Client: The target is a DUF1566 domain-containing protein from Campylobacter: MKKFIFLAAFCALLNAAEITPQCQRDDAKEVVVCSDKKLGNLMWQDGAKIAEATFEQAKDYCENLNFAGYAGWRLPSKAEILSIADKSRYEPAIKREFKYIAGVGASYWSGDKFEGDKNRAWIVVFKRGGDNWSELDKQNFVRCARDHQ

The starting antibody Fv is: VH: DVQLQESGPSLVKPSQTLSLTCSVTGDSITSGLWSWIRKFPGNRLEYMGFVDYSGKAYYNPSLKSRISITRDTSKNQYYLDLNSVTTEDTATYYCANDYDGYWGQGTLVTVSA VL: DIVLTQSPATLSVTPGNSVSLSCRASQSISFLLHWYQQKSHESPRLLIKYTNGLVSGIPSRFSGSGSGTDFTLSINSVETEDFGMYFCQQVKGTIDTFGGGTKLEIK

A model of the two together, with the target as the first chain:
Amino acid sequence: MKKFIFLAAFCALLNAAEITPQCQRDDAKEVVVCSDKKLGNLMWQDGAKIAEATFEQAKDYCENLNFAGYAGWRLPSKAEILSIADKSRYEPAIKREFKYIAGVGASYWSGDKFEGDKNRAWIVVFKRGGDNWSELDKQNFVRCARDHQ
Amino acid sequence: DVQLQESGPSLVKPSQTLSLTCSVTGDSITSGLWSWIRKFPGNRLEYMGFVDYSGKAYYNPSLKSRISITRDTSKNQYYLDLNSVTTEDTATYYCANDYDGYWGQGTLVTVSA
Amino acid sequence: DIVLTQSPATLSVTPGNSVSLSCRASQSISFLLHWYQQKSHESPRLLIKYTNGLVSGIPSRFSGSGSGTDFTLSINSVETEDFGMYFCQQVKGTIDTFGGGTKLEIK
Repeated sequence: MKKFIFLAAFCALLNAAEITPQCQRDDAKEVVVCSDKKLGNLMWQDGAKIAEATFEQAKDYCENLNFAGYAGWRLPSKAEILSIADKSRYEPAIKREFKYIAGVGASYWSGDKFEGDKNRAWIVVFKRGGDNWSELDKQNFVRCARDHQ
Repeated sequence: DVQLQESGPSLVKPSQTLSLTCSVTGDSITSGLWSWIRKFPGNRLEYMGFVDYSGKAYYNPSLKSRISITRDTSKNQYYLDLNSVTTEDTATYYCANDYDGYWGQGTLVTVSA
Repeated sequence: DIVLTQSPATLSVTPGNSVSLSCRASQSISFLLHWYQQKSHESPRLLIKYTNGLVSGIPSRFSGSGSGTDFTLSINSVETEDFGMYFCQQVKGTIDTFGGGTKLEIK
């Protein structure tokens, strides 16, 4: 009949639940800050004008970027850019806090070269939020990230 | 693949509002950035502004008090309104897709009494 | 405002010769520059995007180079169809700006 002792123990276990990753957009600065247990806090560029570049141009673009009053931008790792994908969505499969994407099938660089072929690097395509690779001399879109405190 | 076509009046009187339509085929205006650009006599180009995939418009500060860019996604059209025109607004007006670099044919608008 | 200065204003060339057109930005725009061609009575045609990206369908005699503030459009062995206006466009800012153009004409 009375199971409130079990409910109290069950509630204590729920209080130990881990915080899931989440994002928040700053509309005035056109950035998105995402928290991730493994990747930490990252700030993402989310402006209307989205650059397209070769791999080396994309690296240099991010490293020399002053955006939203911040420096210290870089190309995201493959894991980092995949973390803003949302496979529960499609066309685009990106977290809803992001307002801008170059197109449904547009490919975005990661900073990670493809293992086994030095002429390729990983990209992410937000049609379904999957990864692929591209040759370094091809132009793909750029979404810079930075560590955020 | 993408085609843009400007339409509207070729003659507008000073102090009136210049209103143009861009009809887009081959792509959805909910994908990409959609701009208005004008070319003055003497070949000077001016980027007037754009509407993004979400319908938010961005304007050249030199035109901010006079310009409005809007869209109708059901018709796949976007629009330019330029208020209080003068003879200095005489130009060829283009609509364009910024990502792919496709432009319409352009329409000459003369502002004259 | 990012100002683009194109030079020369007019360039006369005999078909078969090679030319270079200059675009200089008032501040660094990294690689964020496009080149357009506009022939008489036609709309602008995108030739080069992001400094050196040749657009599909554009002849390989066109190429782009530069970075920061200094950019060049090169045309190897100019053909009669190449005469017209050439514009550079910066795409770093939210609102783009254009150069004043270079007129390429027959000598």

Consultant: Every structure and binding outcome here comes from computation, and none from measurement.

Client: Numbering each chain sequentially, what does VH leucine 33 to phenylalanine do?

Consultant: It ranks worse. Neither the starting design nor this mutant, with its bulkier CDR-H1 side chain, can be placed reliably on the target, so contacts offer no explanation.

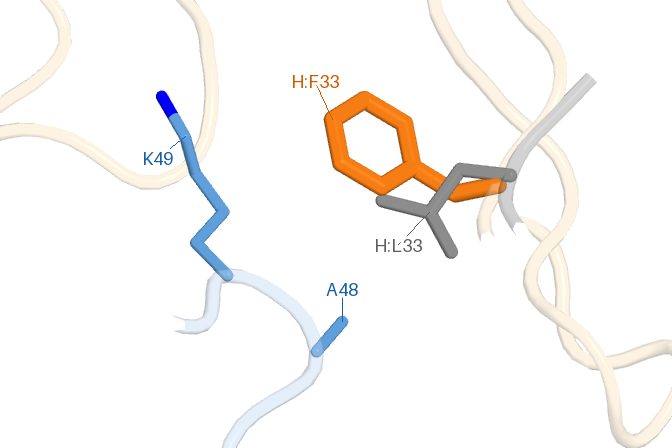
VH leucine 33 to phenylalanine, with the old side chain gray, the new one orange, and target Ala48 and Lys49 blue. These views use one predicted model apiece and draw its polar contacts as dashes; only those that persist from model to model count as bonds in the text.

Client: What about VL lysine 49 to arginine?

Consultant: Predicted binding is weaker, although this framework position keeps its positive charge. How the antibody sits remains uncertain.

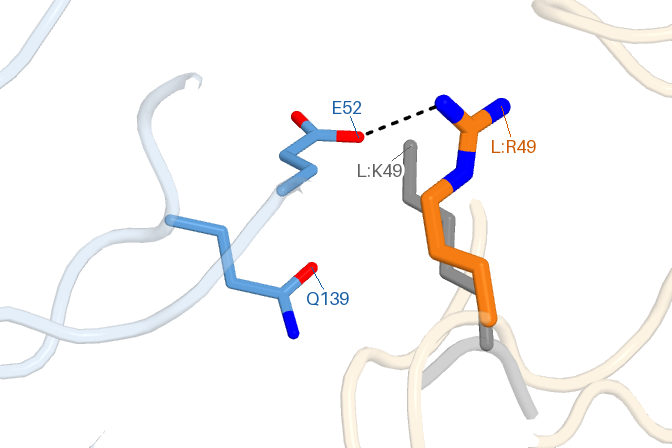
VL lysine 49 to arginine, with target Glu52 and Gln139.

Client: And VH tyrosine 99 to phenylalanine?

Consultant: That is expected to hurt. CDR-H3 loses a hydroxyl, but without a dependable structure I cannot blame a particular hydrogen bond.

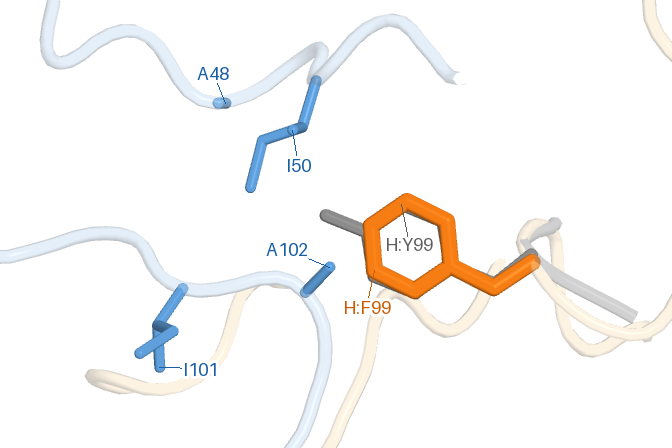
VH tyrosine 99 to phenylalanine, with target Ala48, Ile50 and Ile101.

Client: How does VH aspartate 52 to methionine fare?

Consultant: Predicted affinity falls. A short acid in CDR-H2 becomes longer and nonpolar, and the interface stays unresolved.

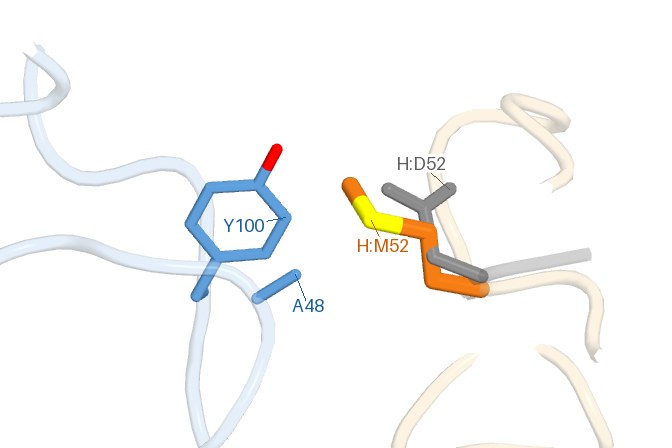
VH aspartate 52 to methionine, with target Ala48 and Tyr100.

Client: What happens with VL tyrosine 50 to lysine?

Consultant: The mutant ranks worse. CDR-L2 trades an aromatic ring for a flexible, positive side chain, with no trustworthy contacts to compare.

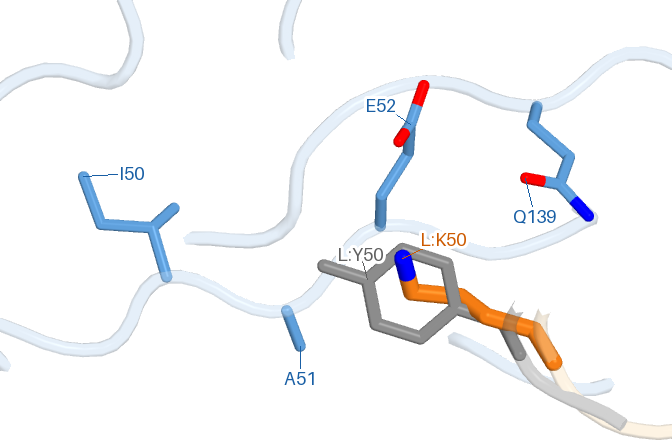
VL tyrosine 50 to lysine, with target Ile50, Ala51 and Glu52.

Client: And VH aspartate 52 to lysine?

Consultant: Reversing the charge weakens predicted binding. The placement is again too doubtful to say why.

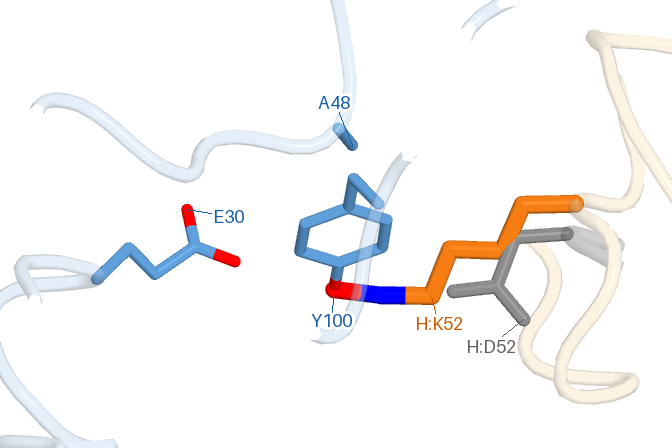
VH aspartate 52 to lysine, with target Glu30, Ala48 and Tyr100.

Client: What of VL tyrosine 50 to histidine?

Consultant: It ranks below the start, which is still the working design. The smaller, more polar ring leaves the binding arrangement unsettled.

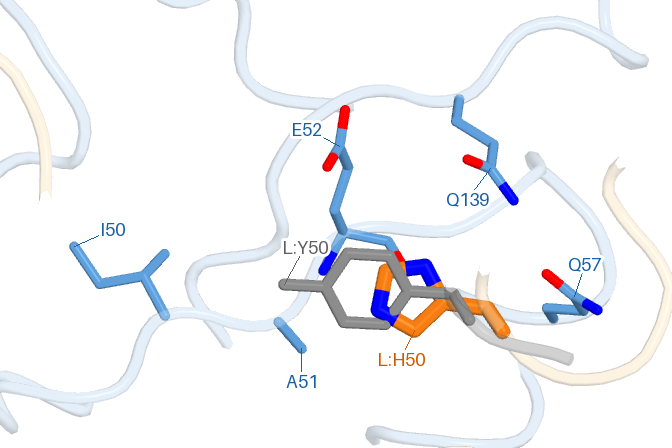
VL tyrosine 50 to histidine, with target Ile50, Ala51 and Glu52.

Client: What does VH serine 54 to isoleucine do?

Consultant: Predicted binding is far stronger, and this becomes the working design. The complex now has a well-defined arrangement, with Ile54 in CDR-H2 resting against target Lys99 and Tyr100. Its branched hydrocarbon probably suits the lysine's carbon stem and the tyrosine's ring better than a small, polar serine does.

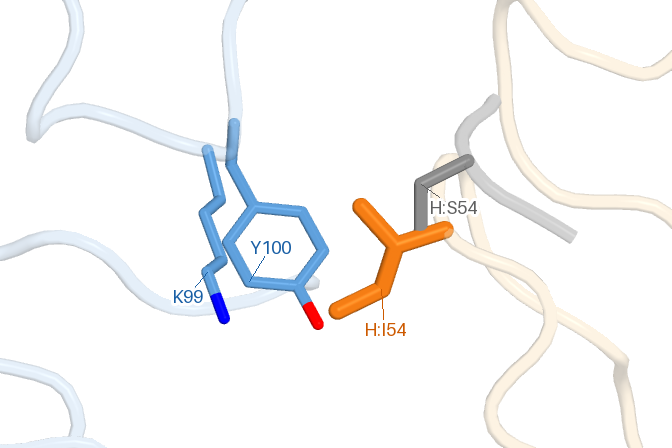
VH serine 54 to isoleucine, with target Lys99 and Tyr100.

Client: From there, how about VL phenylalanine 31 to leucine?

Consultant: Predicted affinity falls sharply. Phe31 in CDR-L1 lies against target Glu52, Ala53, Gln57 and Tyr61, spanning a loop and a helix. With leucine, the antibody can no longer be placed reliably. Hydrophobicity alone seems insufficient, and the broad, flat ring may be what fits.

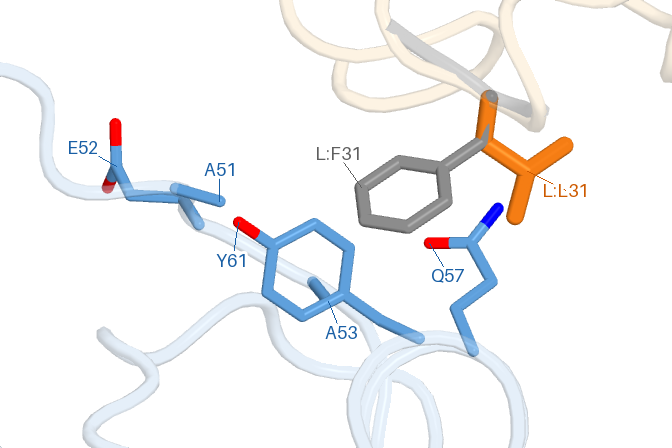
VL phenylalanine 31 to leucine, laid onto the earlier design's pose, with target Glu52, Ala53, Gln57 and Tyr61.

Client: And VH tyrosine 53 to glutamine?

Consultant: It ranks better and is carried forward. In CDR-H2, the tyrosine contacts target Tyr100, Ile101 and Ala102 and hydrogen bonds to the Ile101 backbone. Glutamine keeps only the Tyr100 contact in this mutant, so the contacts do not explain the gain.

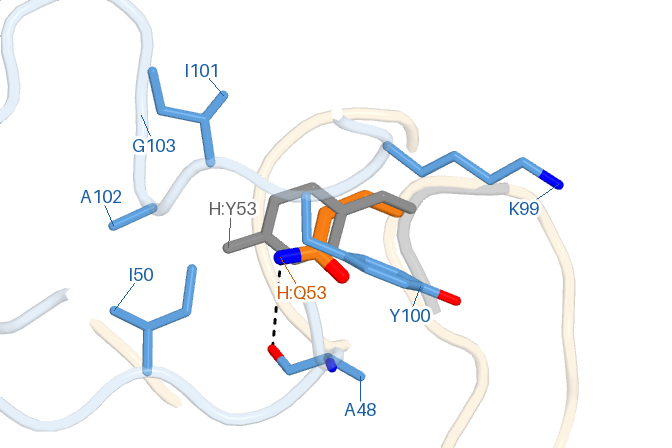
VH tyrosine 53 to glutamine, with target Tyr100, Ile101 and Ala102.

Client: What comes of VL phenylalanine 31 to glutamine?

Consultant: Predicted binding is far weaker. The ring sits against target Ala53, Gln57 and Tyr61, whereas glutamine only grazes the latter two. Elsewhere, VH Tyr99 gains a hydrogen bond to the target Ile50 backbone, while VH Phe50 loses contact with target Lys49. As with leucine, losing the aromatic surface is the likely cost.

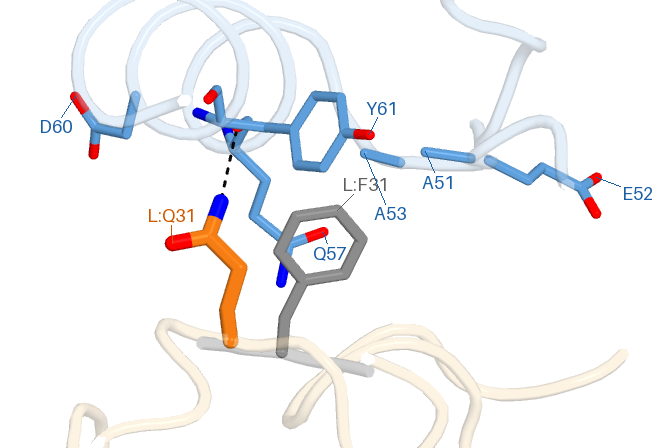
VL phenylalanine 31 to glutamine, with target Ala53, Gln57 and Tyr61.

Client: How about VH aspartate 52 to tyrosine?

Consultant: This mutant ranks far worse. Aspartate nestles against target Ala48 and Tyr100 and hydrogen bonds to the latter, while tyrosine leaves no reliable arrangement. Since methionine and lysine also rank worse, I infer that this spot favors a short hydrogen bond acceptor.

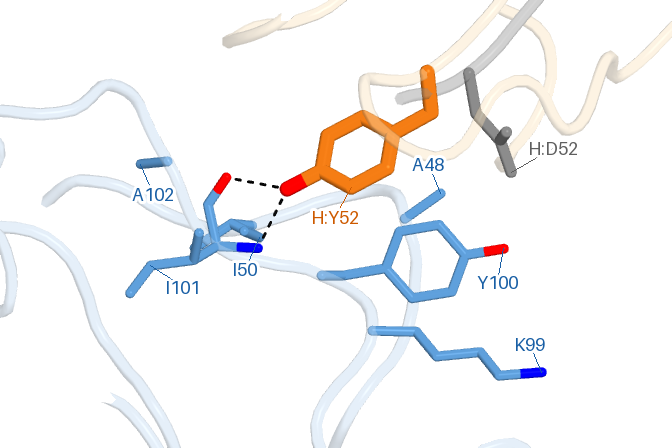
VH aspartate 52 to tyrosine, with target Ala48 and Tyr100.

Client: And VH leucine 33 to asparagine?

Consultant: Predicted affinity rises, and the substitution joins the working design. Leucine leans on target Ala48 and Lys49, whereas asparagine hydrogen bonds to the Ala48 backbone. VH Phe50 also gains contact with that alanine, and the VL Thr94 backbone bonds to target Lys49. A small amide may let this target loop settle closer, which would also fit the poorer result with bulky phenylalanine.

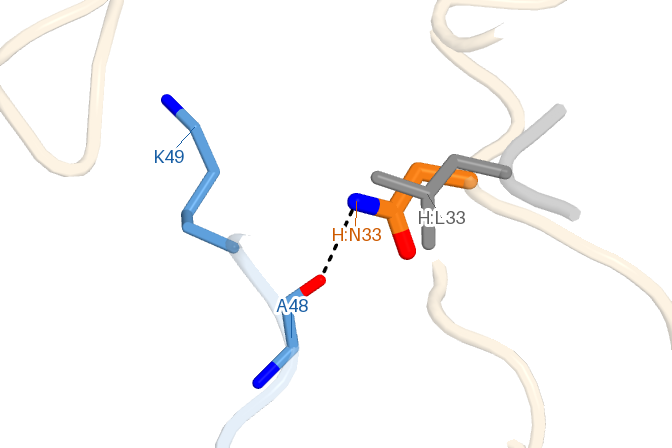
VH leucine 33 to asparagine, with target Ala48 and Lys49.

Client: What does VL threonine 94 to isoleucine do?

Consultant: Predicted binding is about the same, so threonine stays. This CDR-L3 residue exchanges its backbone hydrogen bond to target Lys49 for packing against it. Meanwhile, VH Tyr99 leaves target Phe141, touches target Ile50 and bonds to the target Ala48 backbone. The gains and losses may cancel.

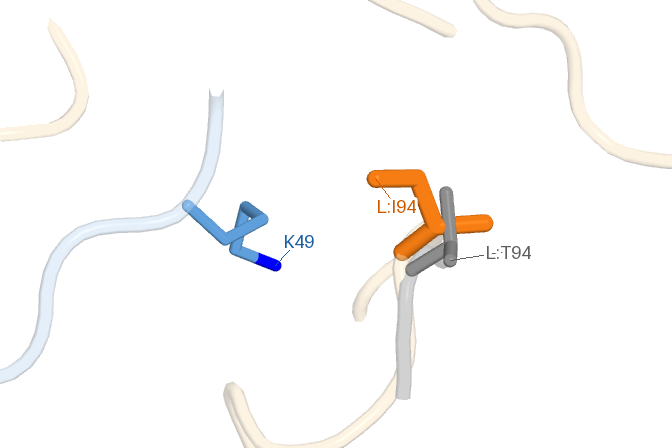
VL threonine 94 to isoleucine, with target Lys49.

Client: What about VL valine 91 to proline?

Consultant: It ranks about level and is not kept. Valine in CDR-L3 only brushes target Lys49, while proline's backbone accepts a hydrogen bond from it. That lysine already has partners, so another may add little.

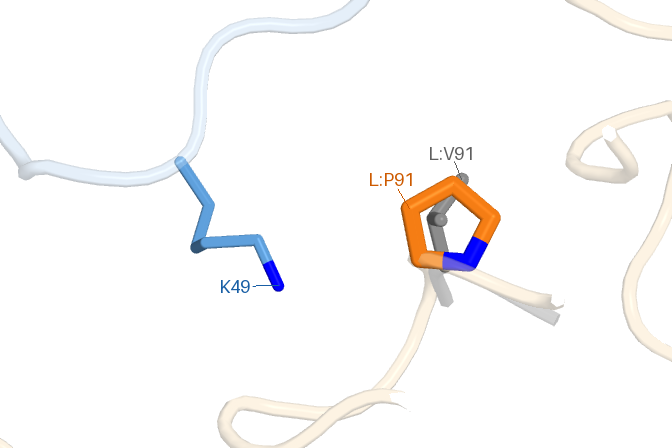
VL valine 91 to proline, with target Lys49.

Client: And VL tyrosine 50 to aspartate?

Consultant: The substitution is expected to hurt. Tyrosine hydrogen bonds to the target Ile50 backbone and lies along target Ala51 and Glu52. Aspartate gives that up and puts a negative charge near Glu52, and the backbone bond from VL Lys49 to target Gln139 disappears. Repulsion may contribute, but lysine and histidine also rank worse, suggesting that tyrosine's own reach and packing matter.

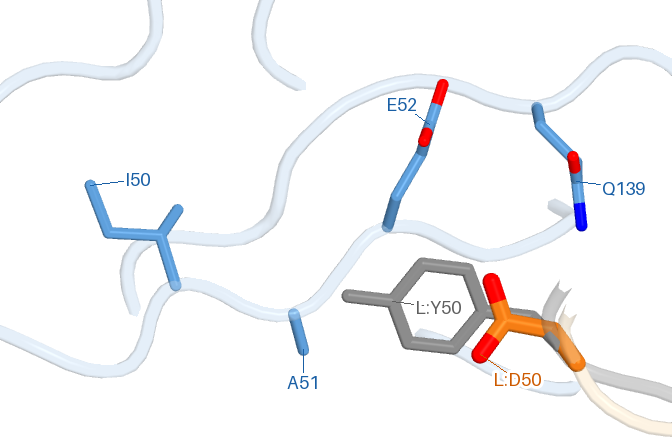
VL tyrosine 50 to aspartate, with target Ile50, Ala51, Glu52 and Gln139.

Client: How does VL glycine 53 to alanine fare?

Consultant: Predicted affinity is essentially unchanged, and glycine stays. The added methyl in CDR-L2 turns a glancing contact with target Gln139 into a fuller one. However, VL Lys49 loses its backbone bond to that residue and VL Tyr50 loses contact with target Ala51, perhaps offsetting the gain.

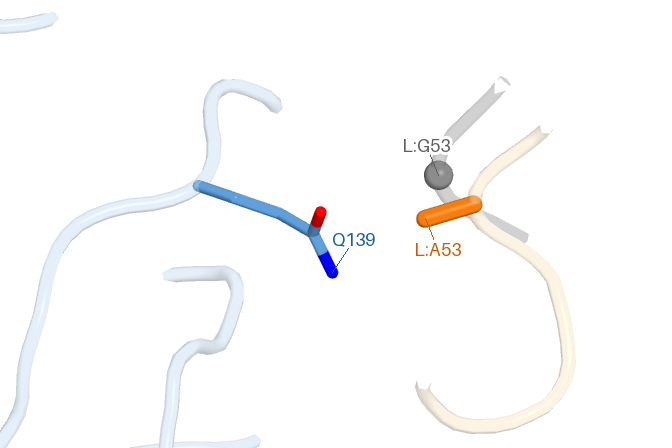
VL glycine 53 to alanine, with target Gln139.

Client: Which design ranks best overall?

Consultant: The one combining VH serine 54 to isoleucine, tyrosine 53 to glutamine and leucine 33 to asparagine. It ranks far better than the start and has a confidently predicted interface: VH: DVQLQESGPSLVKPSQTLSLTCSVTGDSITSGNWSWIRKFPGNRLEYMGFVDQIGKAYYNPSLKSRISITRDTSKNQYYLDLNSVTTEDTATYYCANDYDGYWGQGTLVTVSA VL: DIVLTQSPATLSVTPGNSVSLSCRASQSISFLLHWYQQKSHESPRLLIKYTNGLVSGIPSRFSGSGSGTDFTLSINSVETEDFGMYFCQQVKGTIDTFGGGTKLEIK

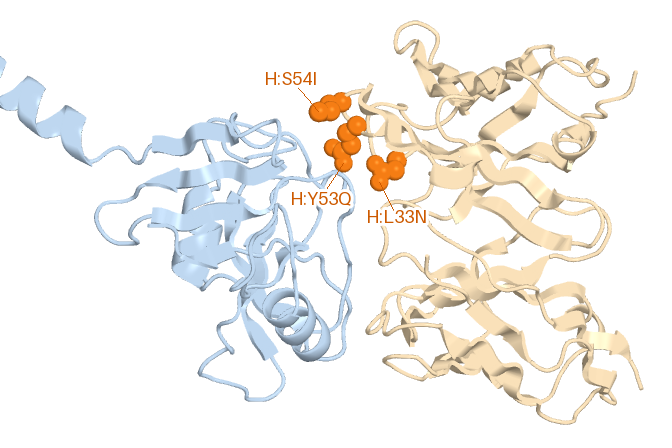
The whole final complex, with the target pale blue, the binder pale orange and side chains that differ from the start as orange spheres.

Client: What does this target want from a binder?

Consultant: In VH, the predictions favor hydrophobic Ile54 against target Lys99 and Tyr100, the source of the largest gain. Nearby they favor polar side chains: Asp52 bonding to target Tyr100, Asn33 to the target Ala48 backbone, and Gln53, which in the final complex reaches the target Ile101 backbone. In VL they favor aromatics, with Phe31 against target Ala53, Gln57 and Tyr61, and Tyr50 along target Ile50 to Glu52.

Modelled salt bridges join VH Lys56 to target Glu30, VL Lys49 to target Glu52, and VL Asp96 to target Lys49, which also bonds to the CDR-L3 backbone. VH Phe50 and Tyr58 cover target Ala48, and VH Tyr99 meets target Phe141. Of these binder side chains, only VL Lys49 and VH Tyr99 are varied, and even conservative substitutions there rank worse in the starting design.

Above all, the predictions favor keeping phenylalanine at VL 31 and tyrosine at VL 50, and avoiding long or bulky side chains at VH 52.